# Tuning a minibinder against a Bacillus Schlafen AlbA-2 domain protein

One lysine stands out on the target, a Schlafen AlbA-2 domain-containing protein from Bacillus. In the starting model, a 94-residue minibinder engages both sides of its character: two aspartates pair with its charged tip, while a phenylalanine and a leucine lie against it.

The target sequence, which may be one domain of the protein: MENAKKIFIKFEQEGFSYIQQMIIKQQEENIFLTFQCKKNCTNSVLSIDDKRNYGKGISFFSHASGGLIIWGIASNKNNNGVHVAKKIQPISNGKEFFSNLNDLFSKNFNTTNQDVKNIYIPFPKEENRGFVITYVPRKDYLLKLNDYYTKTRDNFVMMMGQILLNDMLKNRKQLRESL

The starting binder: SEDFRKGTELLVKVLKSFTDEEKEEFLKALAFVLLDLLQGKPPDEKDVEEAKRILKKHPGGKEVIELFEPYFSGEKIPTLEDLKKFVEEMEKAN

Co-folded model of the target and the binder:
């Protein structure tokens, strides 16, 4: 099971408690995690920035090692200058925000190549205020590197994914042999 | 664009001193910066700060920052040719 999926399962099982743990531990962003604070957390409307951050995360994580977008956590620098989970900013009308993300994905992405999933985590005792966790699985692309570059139009997303793919393929071969 | 090409060549050398964790963190931050630029938007400040933070720890990193500053600020956007050359240099270094 990939690392991003293991983390996603913890969100499914532990809910708000796991959100709190990220704040308490000052969880750093990493290759599997990005924190997003909805531009305007007082409503559920997808701003241009929200749509960009959603597409940006889907594009990177699907071509890298998979990952999670955690909506409703504000990151800030700690004493060492590293961005960490700092405080919660639950999203008003969060169920609608969750539905809006699902609708945007359904309309704008080829679902045959990705199983992006969103879940809603309500703030305690407030069903319509809360958090969204977007899980982006890694694409299974055992495509030949040369065929990939020569047959597809290069775009930034795919090219950055190829840089990370070279590093991850070395580690992935070791993981498959250990399973 | 000359600044991007020179920055890329120097970055490949500087990356040799990164830990595996630093490479992962840096490449994610750089990818997010470049994705914003290609969408016609200024890069998110947290991604620029993270990329610069890691570069500053290593010899040559300050010079990479200087060469990439027009892109980190959002003043310039890399061309598709810039990005193709970037990938070629990264692959050659592997």
């Amino acid at each position: 099971m990939e690392n991003a999926k293991k983390i996603f399962i913890k969100f499914e099982q532990e809910g708000f408690s796991y959100i709190q743990q990220m704040i308490i531990k000052q969880q750093e962003e990493n290759i599997f995690l990005t924190f997003q604070c909805k531009k305007n957390c007082t409503n559920s409307v997808l701003s241009i920035d929200d749509k960009r951050n959603y597409g940006k995360g889907i594009s990177f994580f699907s071509h890298a090692s998979g990952g999670l977008i955690i909506w409703g956590i504000a990151s800030n620098k700690n004493n060492n200058g590293v961005h960490v989970a700092k405080k919660i900013q639950p999203i008003s009308n969060g169920k609608e925000f969750f539905s809006n993300l699902n609708d945007l994905f359904s309309k704008n992405f080829n679902t045959t190549n990705q199983d992006v999933k969103n879940i809603y985590i309500p703030f305690p005792k407030e069903e319509n205020r809360g958090f969204v966790i977007t899980y982006v699985p890694r694409k299974d692309y055992l495509l030949k590197l040369n065929d990939y570059y020569t047959k597809t139009r290069d775009n930034f997303v795919m090219m950055m994914g190829q840089i990370l793919l070279n590093d991850m393929l070395k580690n992935r071969k070791q993981l498959r042999e250990s399973l | 664009s000359e600044d991007f090409r020179k920055g890329t060549e120097l970055l490949v050398k500087v990356l040799k001193s990164f830990t595996d964790e630093e490479k992962e963190e840096f490449l994610k931050a750089l990818a997010f910066v470049l994705l914003d630029l290609l969408q016609g938007k200024p890069p998110d400040e947290k991604d620029v700060e993270e990329a610069k933070r890691i570069l500053k720890k290593h010899p040559g990193g300050k010079e990479v920052i200087e060469l990439f500053e027009p892109y980190f600020s959002g003043e310039k956007i890399p061309t598709l040719e810039d990005l193709k050359k970037f990938v070629e240099e990264m692959e050659k270094a592997n």

Every structure here, and the effect of every mutation, is computed rather than measured.

The lysine is target Lys56, and its helical neighbours include Arg52 and Phe60. The binder's second helix runs across these residues, while its third helix reaches target Glu29, Lys77 and His83. Each candidate is built from the incumbent, the best design so far, and compared with it.

## Asp36Glu

What is the expected binding outcome of Asp36Glu? Probably greatly diminished binding. In the binder's second helix, Asp36 forms salt bridges with target Arg52 and Lys56. Glutamate keeps the charge but adds a methylene group, and no reliable complex emerges. The pairing seems to depend on reach as well as charge.

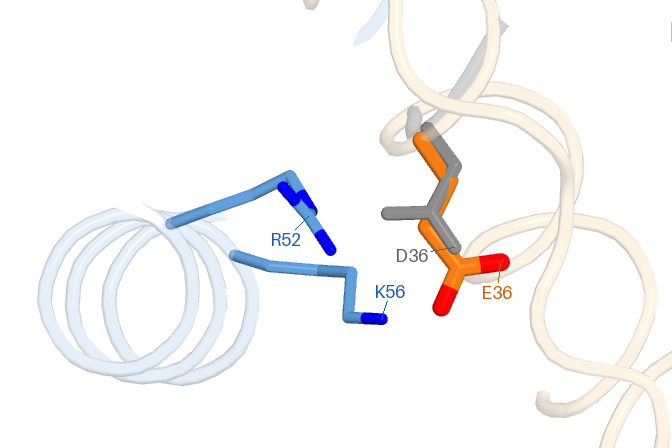
Asp36Glu overlaid on the incumbent's pose, with the old side chain in gray, the new one in orange, and target Arg52 and Lys56 in blue. The close-ups each come from a single predicted structure, whose polar contacts are dashed; the text goes by what most predictions agree on, which may be fewer bonds.

## Ala31Phe

How does Ala31Phe change binding to the target? It is predicted to erode binding. Binder Ala31, also in the second helix, rests against target Phe60 and Met160. Phenylalanine keeps both partners and adds target Ser59 and Leu164, so lost contacts do not explain the decline. Perhaps the ring crowds a spot where a methyl group lets the helix sit close.

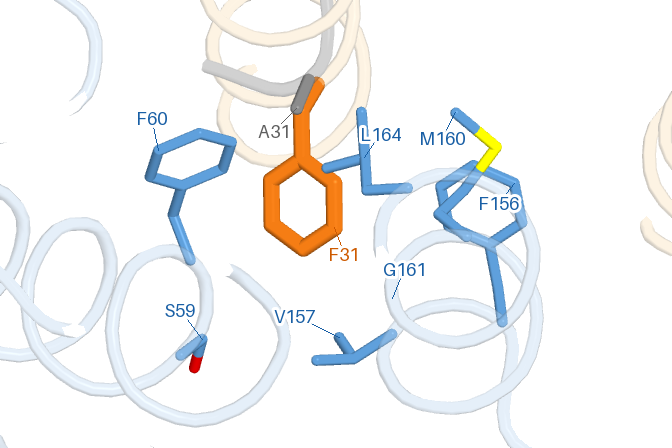
Ala31Phe among target residues including Ser59, Phe60, Met160 and Leu164.

## Leu35Lys

What effect does Leu35Lys have on affinity? Predicted affinity falls sharply. Binder Leu35 lies against target Lys56, and with lysine in its place the binder finds no convincing position. Replacing a nonpolar contact with a positive charge, near target Lys56 and Arg52, plausibly introduces repulsion.

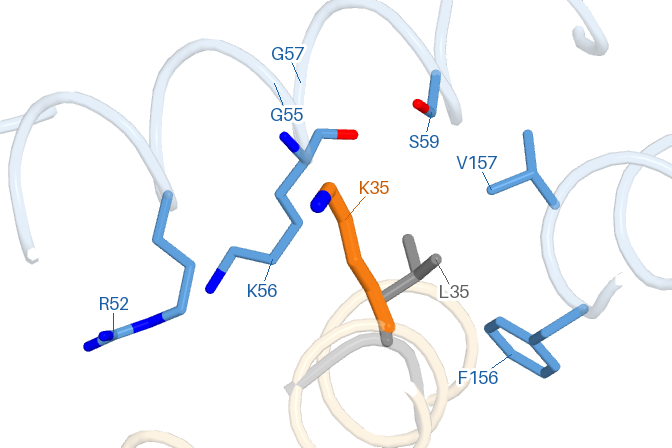
Leu35Lys superimposed on the incumbent's pose, near target Arg52, Lys56 and Val157.

## Lys28His + Leu83Phe + Phe86Leu

How does complex formation fare with Lys28His + Leu83Phe + Phe86Leu? It is predicted to be strongly disfavoured. Binder Lys28 pairs with target Glu29, hydrogen bonds to the backbone of Leu33, and nestles among Asn30, Ile31, Phe60 and Phe61. Binder Leu83 and Phe86, in the fifth helix, have no consistent target partners at this stage.

The candidate has no dependable docked structure. A shorter, mostly neutral histidine may be unable to do the lysine's work, but the three mutations cannot be judged separately.

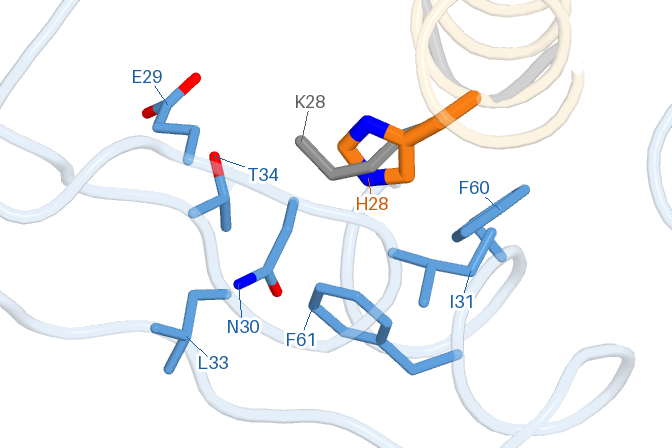
Lys28His placed on the incumbent's pose, with target Glu29, Leu33, Phe60 and their neighbours.

## Leu27Lys + Leu34Ile + Arg53Gln

Could Leu27Lys + Leu34Ile + Arg53Gln weaken the interaction? Yes, it is expected to weaken it severely. Binder Leu27 and Leu34 only graze target Met160, while Arg53, in the third helix, leans on target Val82. After the mutations, the binder's placement is uncertain. A new charge beside a nonpolar patch is one possible cause, though either of the other changes could contribute.

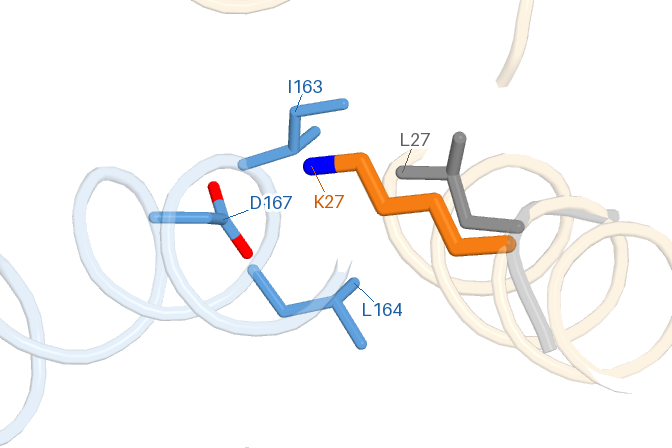
Leu27Lys overlaid on the incumbent's pose, beside target Ile163, Leu164 and Asp167.

## Glu49Leu

What binding outcome should we expect from Glu49Leu? Probably much poorer binding. From the binder's third helix, Glu49 makes a salt bridge with target Lys77 and a hydrogen bond with His83. Leucine's side chain can make neither, which likely explains why the modelled complex is no longer well defined.

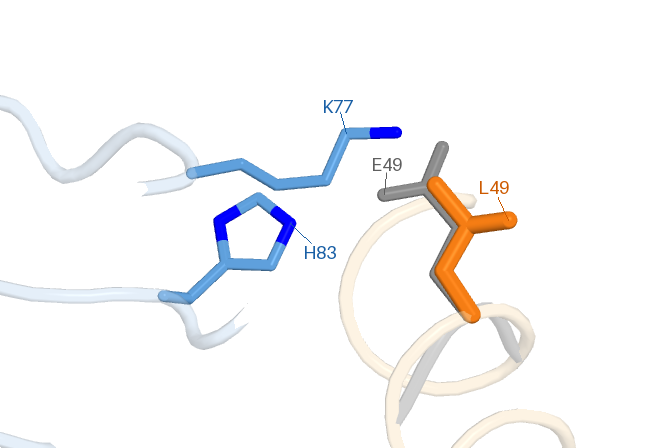
Glu49Leu set onto the incumbent's pose, with target Lys77 and His83.

## Glu24Asp + Ala31Pro + Gln39Glu

What does Glu24Asp + Ala31Pro + Gln39Glu do to binding? It erodes predicted binding badly. These residues span the binder's second helix: Glu24 touches target Ile31, Ala31 meets Phe60 and Met160, and Gln39 lies against Arg52. No credible arrangement replaces those contacts. Proline is a natural suspect because it interrupts a helix's backbone hydrogen bonds, but it is not tested alone.

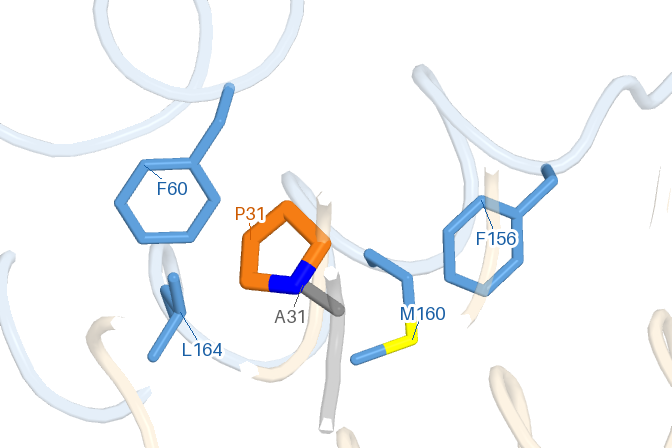
Ala31Pro superimposed on the incumbent's pose, facing target Phe60, Phe156, Met160 and Leu164.

## Phe32Leu + Glu49Arg + Glu91Arg

How does affinity respond to Phe32Leu + Glu49Arg + Glu91Arg? Computed affinity drops steeply. Binder Phe32 fits against target Thr34, Lys56 and Phe60, and Glu49 holds target Lys77 and His83. Binder Glu91, in the fifth helix, has no regular partner on the target. The candidate removes an aromatic ring and reverses two charges, and any of these changes might account for its failure to dock reliably.

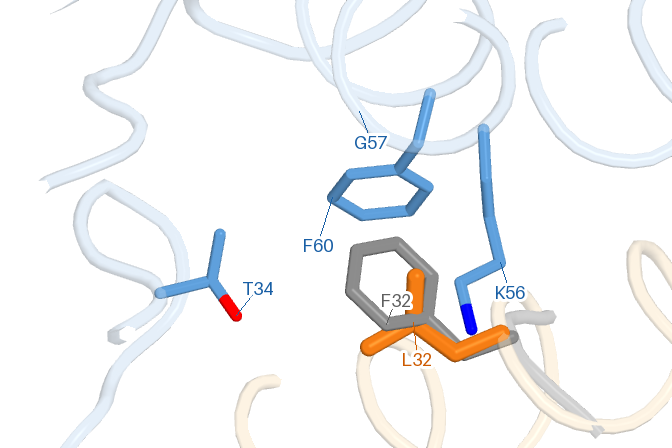
Phe32Leu placed on the incumbent's pose, among target Thr34, Lys56, Gly57 and Phe60.

## Glu49Arg

What happens to complex formation with Glu49Arg alone? It is predicted to be heavily disfavoured. Arginine puts a positive charge where the binder's glutamate pairs with target Lys77, and no trustworthy complex results. This mutation could therefore be enough to explain the previous candidate, although that does not clear its companions. Since leucine also fails here, the common cause is probably loss of the carboxylate.

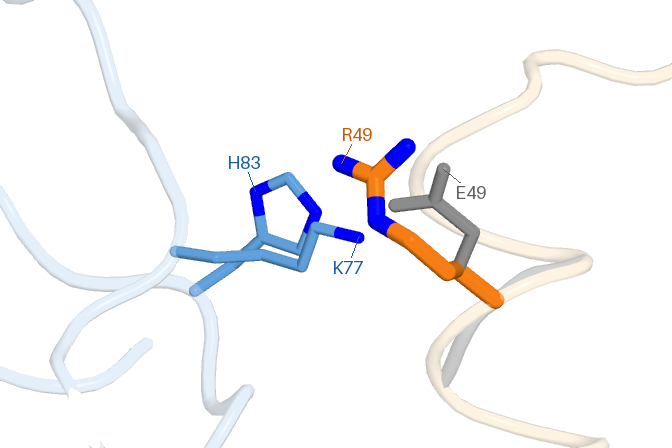
Glu49Arg overlaid on the incumbent's pose, next to target Lys77 and His83.

## Asn94Phe

Could Asn94Phe weaken the interaction? Yes, the prediction is a far weaker one. Asn94 is the binder's last residue, in a loop with no lasting hold on the target, yet phenylalanine there leaves the docking unresolved. The contacts do not explain this. The starting design remains the incumbent.

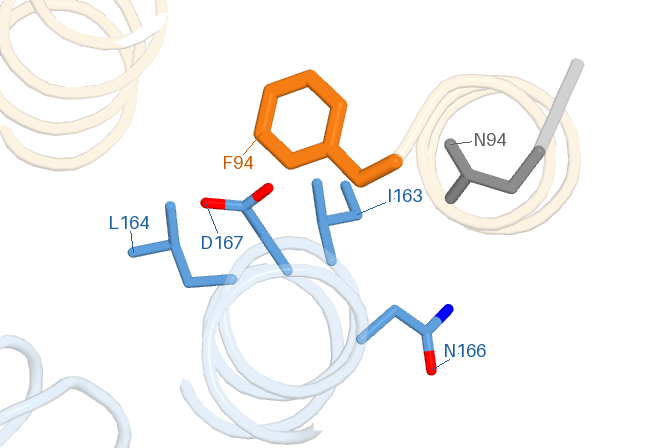
Asn94Phe set onto the incumbent's pose, with target Ile163, Leu164, Asn166 and Asp167.

## Glu25Leu

What is the expected binding outcome of Glu25Leu? Probably greatly improved binding. Glu25, in the binder's second helix, has no stable target contact, whereas leucine settles against target Asn30. Elsewhere, binder Lys28 gains a hydrogen bond to target Thr34, binder Arg53 reaches target Gly81, and binder Asp47 no longer sits close to the like charge of target Glu29.

Trading a negative charge for a nonpolar side chain near this acidic target loop may help the whole interface seat itself. This candidate becomes the incumbent, and Leu25 is carried forward.

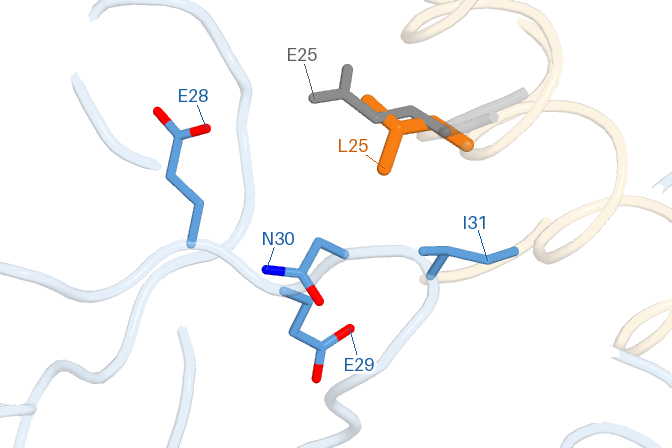
Glu25Leu alongside target Glu28, Glu29, Asn30 and Ile31.

## Lys28Val

How does Lys28Val alter binding? It is predicted to erode binding drastically. In the new incumbent, binder Lys28 hydrogen bonds to target Thr34 and the backbones of Asn30 and Leu33, while also lying against Ile31, Phe60 and Phe61. With valine, the model cannot place the binder with any assurance. A short, branched side chain lacks both the reach and the amino group that this pocket appears to need.

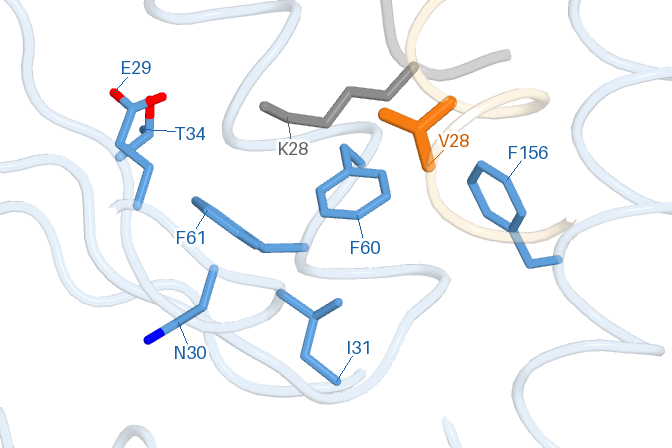
Lys28Val with target residues including Asn30, Ile31, Thr34, Phe60 and Phe61.

## Glu24Gly + Lys28Phe + Val87Trp

What effect does Glu24Gly + Lys28Phe + Val87Trp have on affinity? Modelled affinity decreases greatly. The binder gives up the Glu24 side chain that touches target Ile31, along with the hydrogen bonds of Lys28. It also gains bulk at Val87, a fifth-helix residue with no persistent target contact so far.

No clear binding mode survives. The result fits a need for lysine at position 28, although glycine could also loosen the helix and tryptophan could crowd its surroundings.

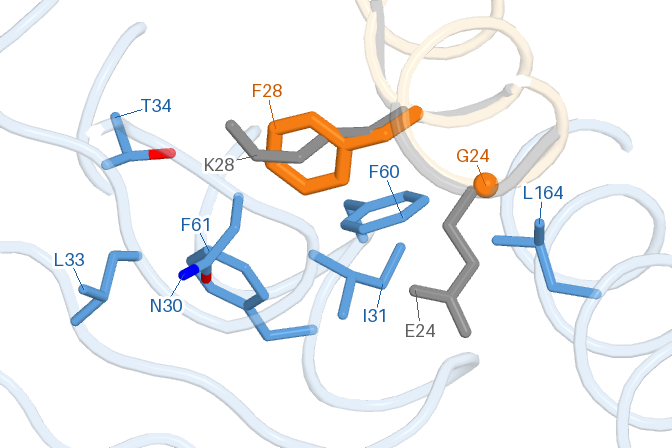
Lys28Phe and Glu24Gly superimposed on the incumbent's pose, near target Asn30, Ile31, Phe60 and Phe61.

## Glu24Gln + Leu38Met + Asn94Ser

What is the outlook for complex formation with Glu24Gln + Leu38Met + Asn94Ser? It is predicted to be favoured. Binder Gln24 keeps the contact with target Ile31 while shedding a charge. The other two positions, previously without regular partners, now skim the target: Met38 at Arg153 and Val157, and Ser94 at Asp167. The binder also shifts, and its Leu34 comes to rest on target Met160.

The gain may come from that reseating, but no single mutation can claim it. All three join Leu25 in the new incumbent.

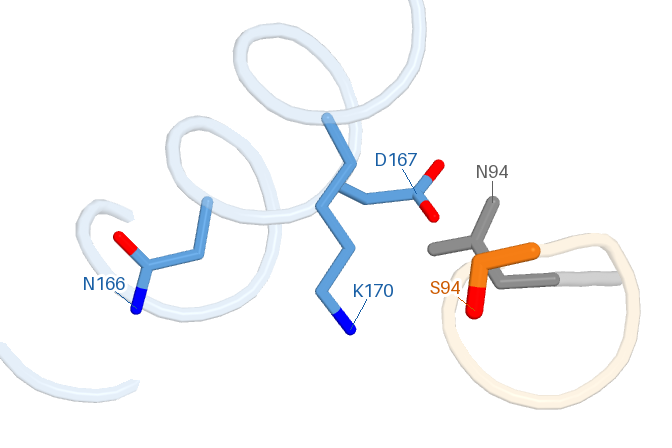
Asn94Ser beside target Asn166, Asp167 and Lys170.

## Lys23Arg + Gln39Asp + Met90Ile

Could Lys23Arg + Gln39Asp + Met90Ile weaken the interaction? Yes, it is predicted to weaken it. Binder position 23 has no steady partner before or after. Asp39 keeps glutamine's contact with target Arg52 and adds a salt bridge, while Ile90, in the fifth helix, gains a contact with target Val157 that methionine lacks. As the binder moves, its Leu27 replaces Leu34 against target Met160.

The new contacts look attractive and do not explain the decline, though the shift may cost more than they return. The incumbent stays.

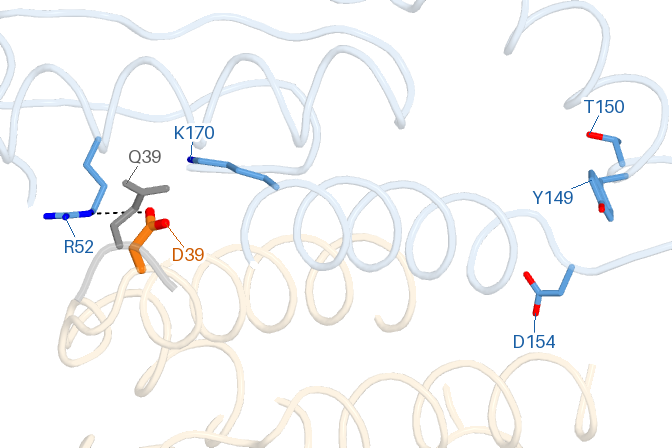
Gln39Asp with target Arg52, Tyr149, Thr150, Asp154 and Lys170.

## Gln24Asp + Leu80Gly + Leu83Ile

What binding outcome is expected from Gln24Asp + Leu80Gly + Leu83Ile? Probably diminished binding. Binder Asp24 still touches target Ile31 and adds a salt bridge to Arg153. In the fifth helix, position 80 has no settled target contact either way, while Ile83 trades leucine's packing against target Phe156 for glancing contacts with Gly161 and Leu165. The binder shifts, and its Leu34 loses target Met160.

Poorer nonpolar packing, or a helix softened by glycine, may outweigh the new ion pair. None of these mutations is kept.

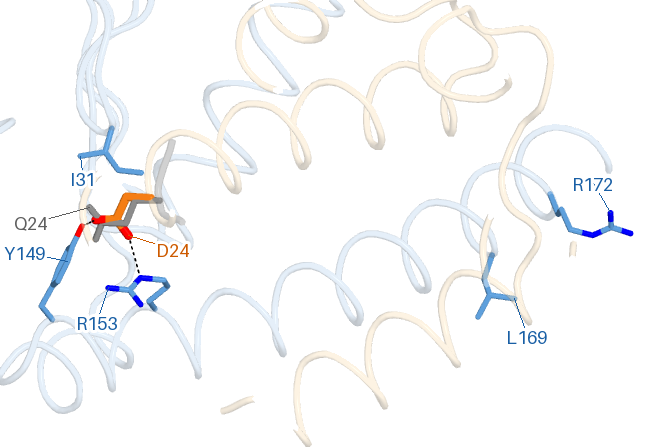
Gln24Asp among target residues including Ile31, Tyr149 and Arg153.

## The resulting design and its interface

The best design overall is Glu24Gln + Glu25Leu + Leu38Met + Asn94Ser. It is predicted to bind far better than the starting binder, with a confidently modelled interface.

Its sequence: SEDFRKGTELLVKVLKSFTDEEKQLFLKALAFVLLDLMQGKPPDEKDVEEAKRILKKHPGGKEVIELFEPYFSGEKIPTLEDLKKFVEEMEKAS

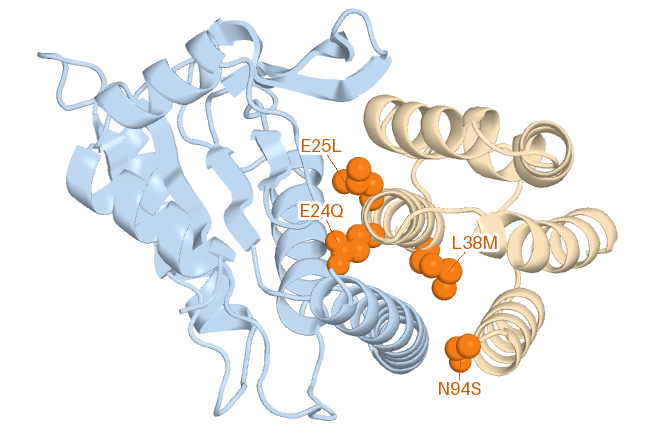
The whole final complex, with the target in pale blue, the binder in pale orange, and side chains that differ from the start as orange spheres.

The predictions favour a binder whose second helix carries the interface. They prefer lysine at position 28, reaching target Asn30, Leu33 and Thr34, and a small alanine at 31 against target Phe60. Around target Lys56, the best design keeps nonpolar Phe32 and Leu35, with acidic Asp36 and Asp47. Position 36, which also pairs with target Arg52, prefers aspartate to the longer glutamate. In the third helix, glutamate is favoured at 49 for target Lys77 and His83, while the untested Lys46 pairs with target Glu29.

At the edges, leucine is favoured at 25 against target Asn30, and Gln24, Met38 and Ser94 are supported as a group. Binder Leu27, Leu34, Leu83, Phe86 and Val87 cover the target's nonpolar patch of Phe156, Met160, Ile163 and Leu164, though none is tested alone.

The predictions argue against replacing Lys28 or Glu49, lengthening Asp36, putting a positive charge at 35, or placing a bulky ring at 31 or 94. They also counsel caution over extra salt bridges that come with a shifted binder and rearranged nonpolar packing.